Substitutions in a minibinder against Pararobbsia CheD

The binder covers a surface of the chemoreceptor glutamine deamidase CheD, from Pararobbsia, made mostly of loops and a stretch of helix. Leucines, isoleucines and prolines lie there among charged and polar side chains. The 78-residue minibinder meets them mainly with four strands. All structures and binding outcomes described here are computed, not measured.

Target sequence: MRMSEQARRFRLTRGAPQPEPRPEPEPEAIVRIGEAKRASNGVLKATLGSCVGIGLLWRSRGRCALAHCLLPDAPPSGGPLSAFGARYVEHALPVLFRLLEIERGAHGELEAVLVGGASLAKLGRGAAGQIGQHNVEAARARLAEAGIRIVLEQTGGVRGWQIMLDAAQMLYSAREIAVPHDRMTSPDEASYGHGRTR

Starting binder: MKDKEKYKKKMEKLIKKFFPDFNIEDYNVSLWKKKGSIYALLEQRRKNDDGDYEYVFFVLRMNENGDVLDLVYYVERD

Backbone model:
């Protein structure tokens, strides 16, 4: 028996989700800033600037969840938690675990996908740290603290990112994208909130 | 935070350089200190030209003097 044939057979079963037909596909869901969503038979996406996307895959149960976090830590007053649940990296994992309905003993089964944390607005000041980098650092620390391995990390840069989780196939991806507010220009050229969002 | 009005004035002055019609009173403003930085989140929900609601966020990081070190904004459809 050749080792290459066993390795190929193993990779093929790992590379493809369980081919169970789902009775009805879930719609594709966009995870907006501060939201967290779960999918069992559908796709989750988020477009990320300085925010981070924290995706969790639970292969043994065919579930994914994705959080779209704006800032590393909540204000001391707690901030507006109940409306969105995942605005802050500090709160992301507890929210994601609840959405996945996963017990603490199973957290080590999870795979994490970490995307985002771009440096979209540069003021040319050279100061220590950036909001995007701080989000990434916070997310890495929380995932490590929870004992969850990161299977894909695409963070930083000066453009935006898109994260995708496909719970039906247990696949994930990240790609760099252009974000309209990724440049600082003179006040006469600055633009936000207008244009081609249709 | 006891210096909130000072920081709001400094933030508004900087933001207006890029957004001349910016008015900080249109935003919900949260300020807090973490790890030697002051963070600000400015948020409003407004209608766009198509009549759809959108969220506008400004996220800032400042030093203790209120000098802005990072400024990022987002517009996200509701």
């Amino acid at each position: 028996m050749r080792m290459s044939e066993q390795a190929r057979r193993f990779r093929l079963t790992r590379g493809a989700p369980q081919p169970e037909p789902r009775p009805e596909p879930e719609p594709e869901a966009i995870v907006r800033i501060g939201e967290a969503k779960r999918a069992s038979n559908g796709v989750l996406k988020a477009t990320l600037g300085s925010c981070v996307g924290i995706g969790l895959l639970w292969r043994s149960r065919g579930r994914c969840a994705l959080a779209h976090c704006l800032l590393p830590d909540a204000p001391p007053s707690g901030g507006p938690l109940s409306a969105f649940g995942a605005r802050y990296v500090e709160h992301a994992l507890p929210v994601l675990f609840r959405l996945l309905e996963i017990e603490r003993g199973a957290h080590g089964e999870l795979e994490a996908v970490l995307v985002g944390g771009a440096s979209l607005a540069k003021l040319g000041r050279g100061a220590a740290g950036q909001i995007g980098q701080h989000n990434v650092e916070a997310a890495r620390a929380r995932l490590a603290e929870a004992g969850i391995r990161i299977v894909l990390e695409q963070t930083g840069g000066v453009r935006g990112w898109q994260i995708m989780l496909d719970a039906a196939q247990m696949l994930y991806s990240a790609r760099e994208i252009a974000v309209p507010h990724d440049r600082m220009t003179s006040p006469d050229e600055a633009s936000y909130g207008h244009g081609r969002t249709r | 935070m006891k210096d909130k009005e000072k920081y709001k004035k400094k933030m508004e002055k900087l933001i207006k350089k890029f957004f001349p019609d910016f008015n900080i009173e249109d935003y919900n403003v949260s300020l807090w200190k973490k790890k030697g930085s002051i963070y600000a989140l400015l948020e409003q929900r407004r209608k766009n030209d198509d009549g759809d609601y959108e969220y506008v966020f400004f996220v800032l990081r400042m030093n203790e003097n209120g000098d802005v070190l990072d400024l990022v904004y987002y517009v996200e459809r509701d």

Each round modifies the template, the best design so far, and is compared with it. Residues belong to the binder unless marked as target or CheD residues.

Round 1 makes W32→Y and Y74→H, and predicted affinity falls. In the template, W32 on the first strand rests against target L71, P75 and P76. Y74 on the fourth strand touches target I33, L70 and H181 and hydrogen-bonds to CheD S50 and C51. The variant cannot be placed reliably, and this round does not separate the two substitutions.

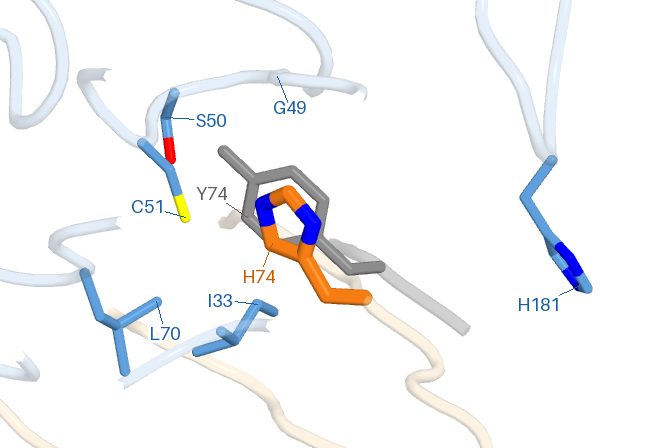
Y74→H near target I33, S50, C51 and L70, with the old side chain gray, the new one orange and target residues blue. Each close-up shows one of several predicted models, with close polar atoms joined by dashes; the text follows the consensus of the predictions, so the two can differ.

Round 2 makes D50→G, and the variant is predicted to bind about the same. The binder shifts position, but neither residue at this loop site keeps a contact with CheD.

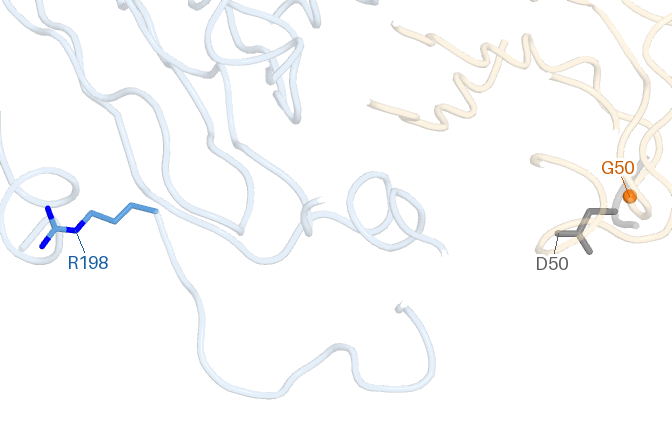
D50→G with target R198.

Round 3, E43→Q, seems to hurt predicted binding. E43 on the second strand forms a salt bridge with target R87. Glutamine has a similar size but no charge, so losing that pairing is the likely cause, although the variant's placement is too uncertain to confirm it.

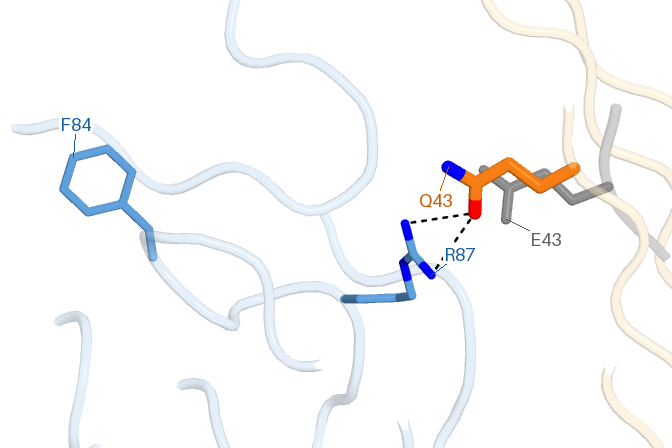
E43→Q with target F84 and R87.

Given E54→Q and Y55→F in round 4, the binder is expected to bind much as before. Neither third-strand position holds CheD steadily in the template. The binder moves and Q54 grazes target T197, while F55 finds no lasting partner.

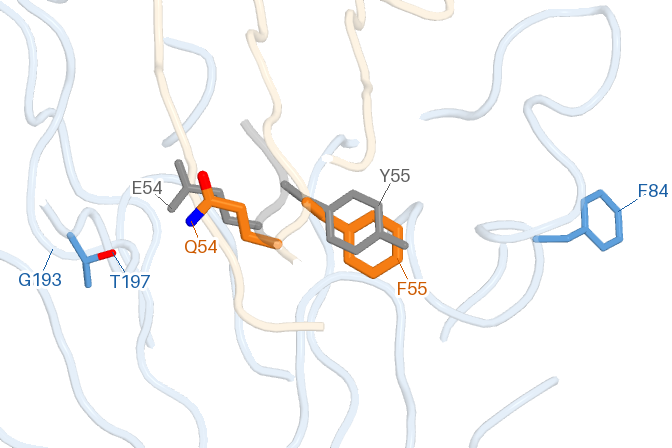
E54→Q and Y55→F with target F84, G193 and T197.

Round 5 tries V68→F and Y73→F, and modelled binding drops. Loop residue V68 sits against target L123, while Y73 on the fourth strand only brushes target H181. Phenylalanine may be too bulky at position 68, but there is no dependable model of the complex, and either substitution could be responsible.

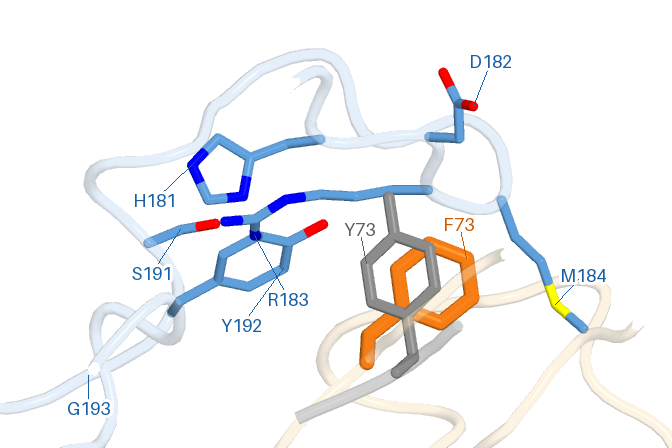
Y73→F with target H181, M184 and Y192.

Round 6 sets F18→P with V59→S against the template, and predicted binding is far inferior. F18 in the first helix contacts target M184, and V59 on the third strand nestles among target L70, L71 and I131. Proline can disrupt a helix, and serine is a poor match for a nonpolar patch. Both explanations are plausible, though the variant's contacts are unresolved.

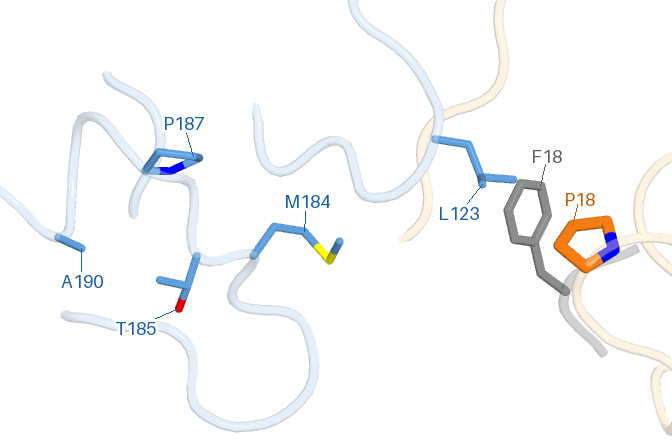
F18→P with target L123, M184 and P187.

For L41→S with D78→G in round 7, computed affinity falls. L41 on the second strand lies against target L70 and R87, whereas the terminal D78 only skims target R32. The lost leucine packing is the likelier cause, but no trustworthy bound structure emerges to check this.

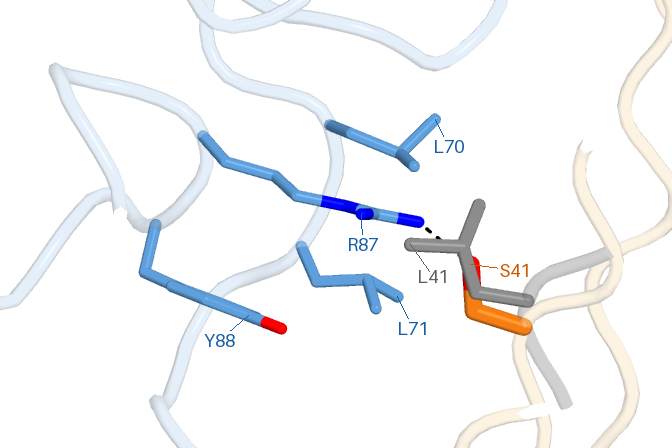
L41→S with target L70, L71, R87 and Y88.

Round 8 makes F19→M and L69→Q, and the variant binds about the same in the prediction. Loop position 19 has no stable contact either way. Position 69 on the fourth strand stays at the fringe, lightly touching target L123 and A127, and now target A128. The starting design remains the template.

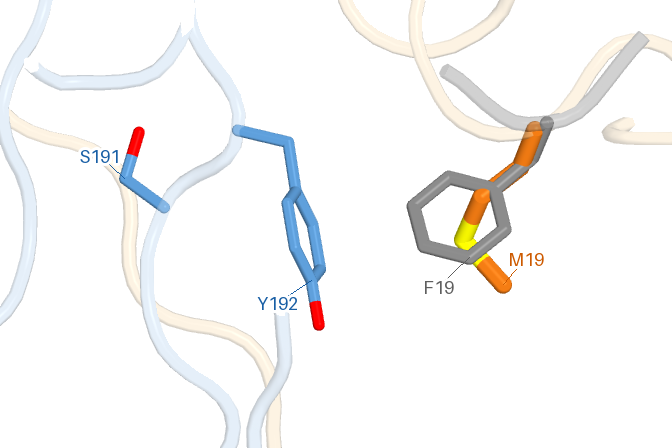
F19→M with target S191 and Y192.

Round 9, K34→R, seems to help predicted binding. On the first strand, lysine merely rests against target D73, while arginine forms a salt bridge with it and also contacts target P72. Its longer reach and broad charged group probably suit this loop. Elsewhere, L41 trades target R87 for target L71, and F57 leaves target I33. This variant becomes the template.

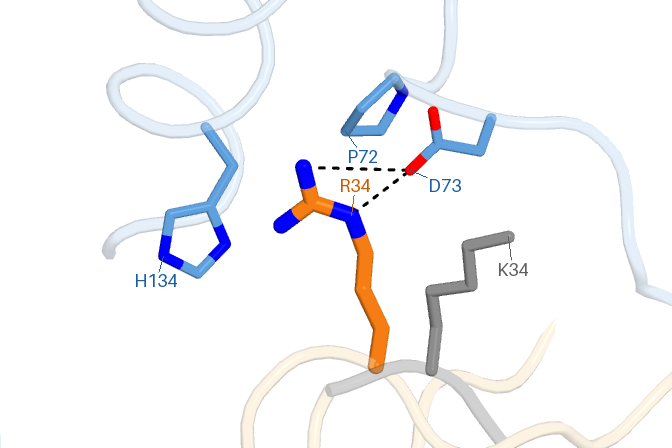
K34→R with target P72, D73 and H134.

Given Y39→S and V75→N in round 10, the binder is expected to bind worse. Y39 on the second strand covers target L71, I131 and H134 and hydrogen-bonds to that histidine. Serine keeps none of this. Position 75 on the fourth strand loses only glancing contacts with target G195 and R196, so the missing ring probably matters more. The binder also shifts, and Y74 loses a hydrogen bond to target S50.

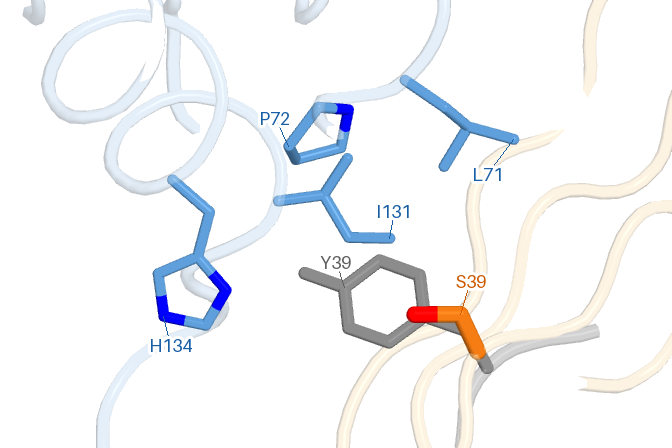
Y39→S with target L71, P72, I131 and H134.

Round 11 tries L14→F and V75→I, and modelled binding rises. Position 14 in the first helix gives up its contact with target L123, and neither new side chain steadily touches CheD. As the binder resettles, L41 regains target R87 while other contacts are lost, so the contacts do not explain the gain. Both substitutions enter the template.

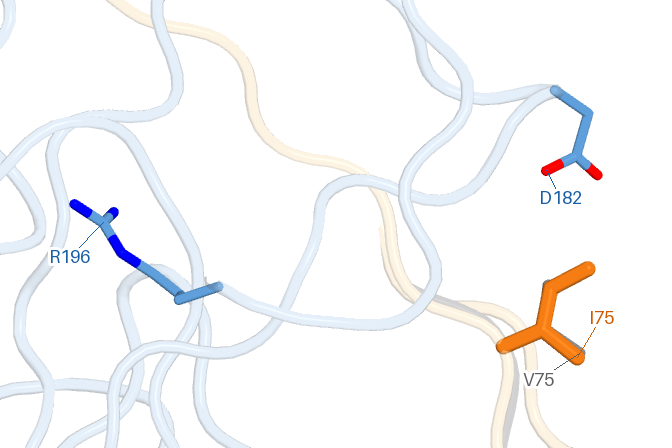
V75→I with target D182 and R196.

Round 12 compares L69→N plus E76→D with the template, and predicted binding is inferior. Position 69 remains peripheral. D76 on the fourth strand keeps the glutamate's contacts with target R32 and I33 and adds a salt bridge to that arginine. However, the binder shifts, parting L41 from target R87 and R61 from target H134, which may outweigh the new bridge.

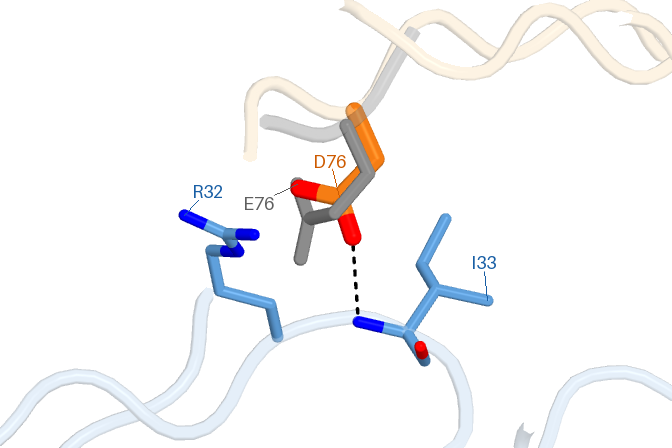
E76→D with target R32 and I33.

For Y39→W with Y73→K in round 13, computed affinity rises. Y39 contacts target L71 and hydrogen-bonds to target H134, whereas the larger tryptophan spreads over CheD L71, P72, I131 and H134. R34 now supplies a hydrogen bond to that histidine. Previously unengaged, position 73 gains a backbone-to-backbone hydrogen bond with target T185 as the binder moves. Broader packing plausibly helps, but either substitution may contribute, and both are carried forward.

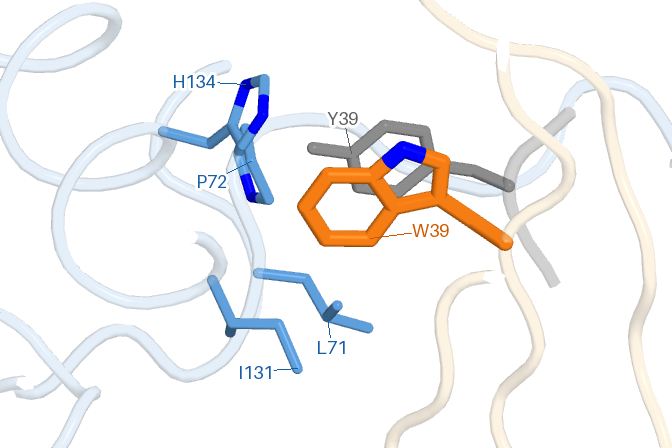
Y39→W with target L71, P72, I131 and H134.

Round 14, F18→K with R61→L, seems to help predicted binding. Position 18 loses its contact with target P187. On the third strand, R61 touches only target I131, while leucine fits against CheD G129, Q130 and I131. The binder shifts, with L69 reaching target G129 and D70 hydrogen-bonding to the backbone of target I131. A compact nonpolar side chain may suit this stretch better, though its effect is not isolated. Both substitutions join the template.

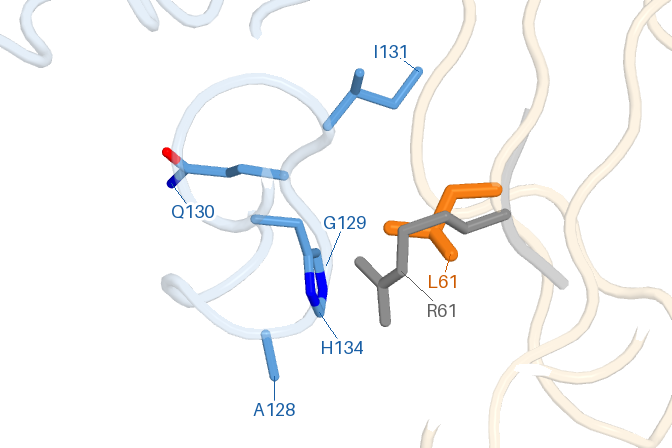
R61→L with target G129, Q130, I131 and H134.

Given W32→E and V59→I in round 15, the binder is expected to bind worse. I59 keeps the valine's partners, but E32 retains only target P75, losing target L71 and P76. R34 also loses its links to target P72, D73 and H134. Removing the ring and placing an acid near the target's aspartate may both be costly.

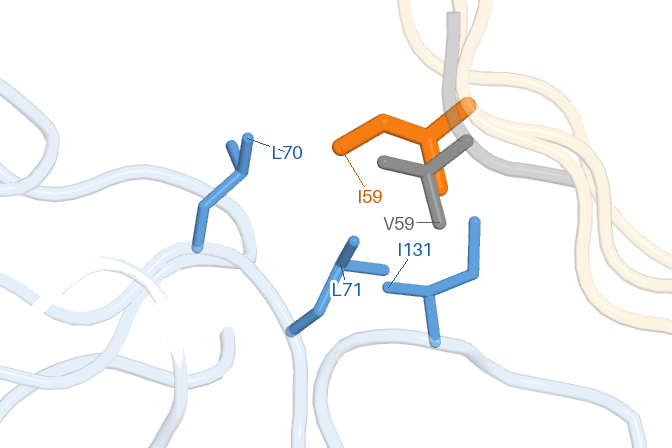
V59→I with target L70, L71 and I131.

Round 16 tries W32→Y and D78→V, and modelled binding holds steady. Tyrosine loses target L71 but still covers target P75 and P76 and adds a hydrogen bond to the backbone of target D73. Position 78 has no lasting contact either way, and the template is unchanged. This tolerance of tyrosine suggests that Y74→H caused the loss in round 1, although the templates differ.

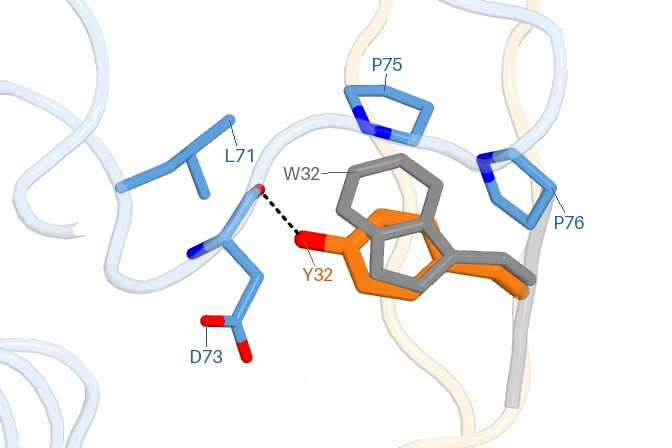
W32→Y with target L71, D73, P75 and P76.

The best design comes from round 14 and carries L14→F, F18→K, K34→R, Y39→W, R61→L, Y73→K and V75→I. It is predicted to bind far better than the start, with a confidently modelled interface.

Final binder: MKDKEKYKKKMEKFIKKKFPDFNIEDYNVSLWKRKGSIWALLEQRRKNDDGDYEYVFFVLLMNENGDVLDLVKYIERD

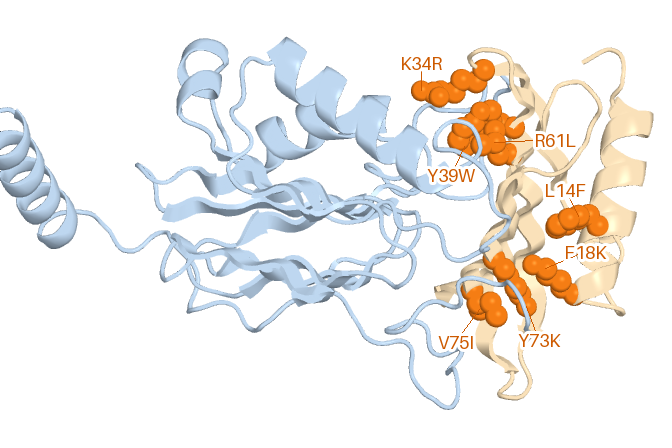
The final complex, with the target pale blue, the binder pale orange and side chains that differ from the start as orange spheres.

Against CheD, the predictions favor a nonpolar strand face over target L70, L71 and I131, with a large aromatic at position 39 and aliphatic side chains at 41, 59 and 61. They also favor an aromatic at 32 against target P75 and P76, and tyrosine at 74 beside target S50 and C51. The cleanest evidence, from single substitutions, supports arginine at 34 for target D73 and glutamate at 43 for target R87.

The predictions argue against neutralizing position 43. Less certainly, because these substitutions come in pairs, they disfavor serine at 39, 41 or 59, glutamate at 32, histidine at 74, a shorter acid at 76, extra bulk at 68 and proline in the first helix.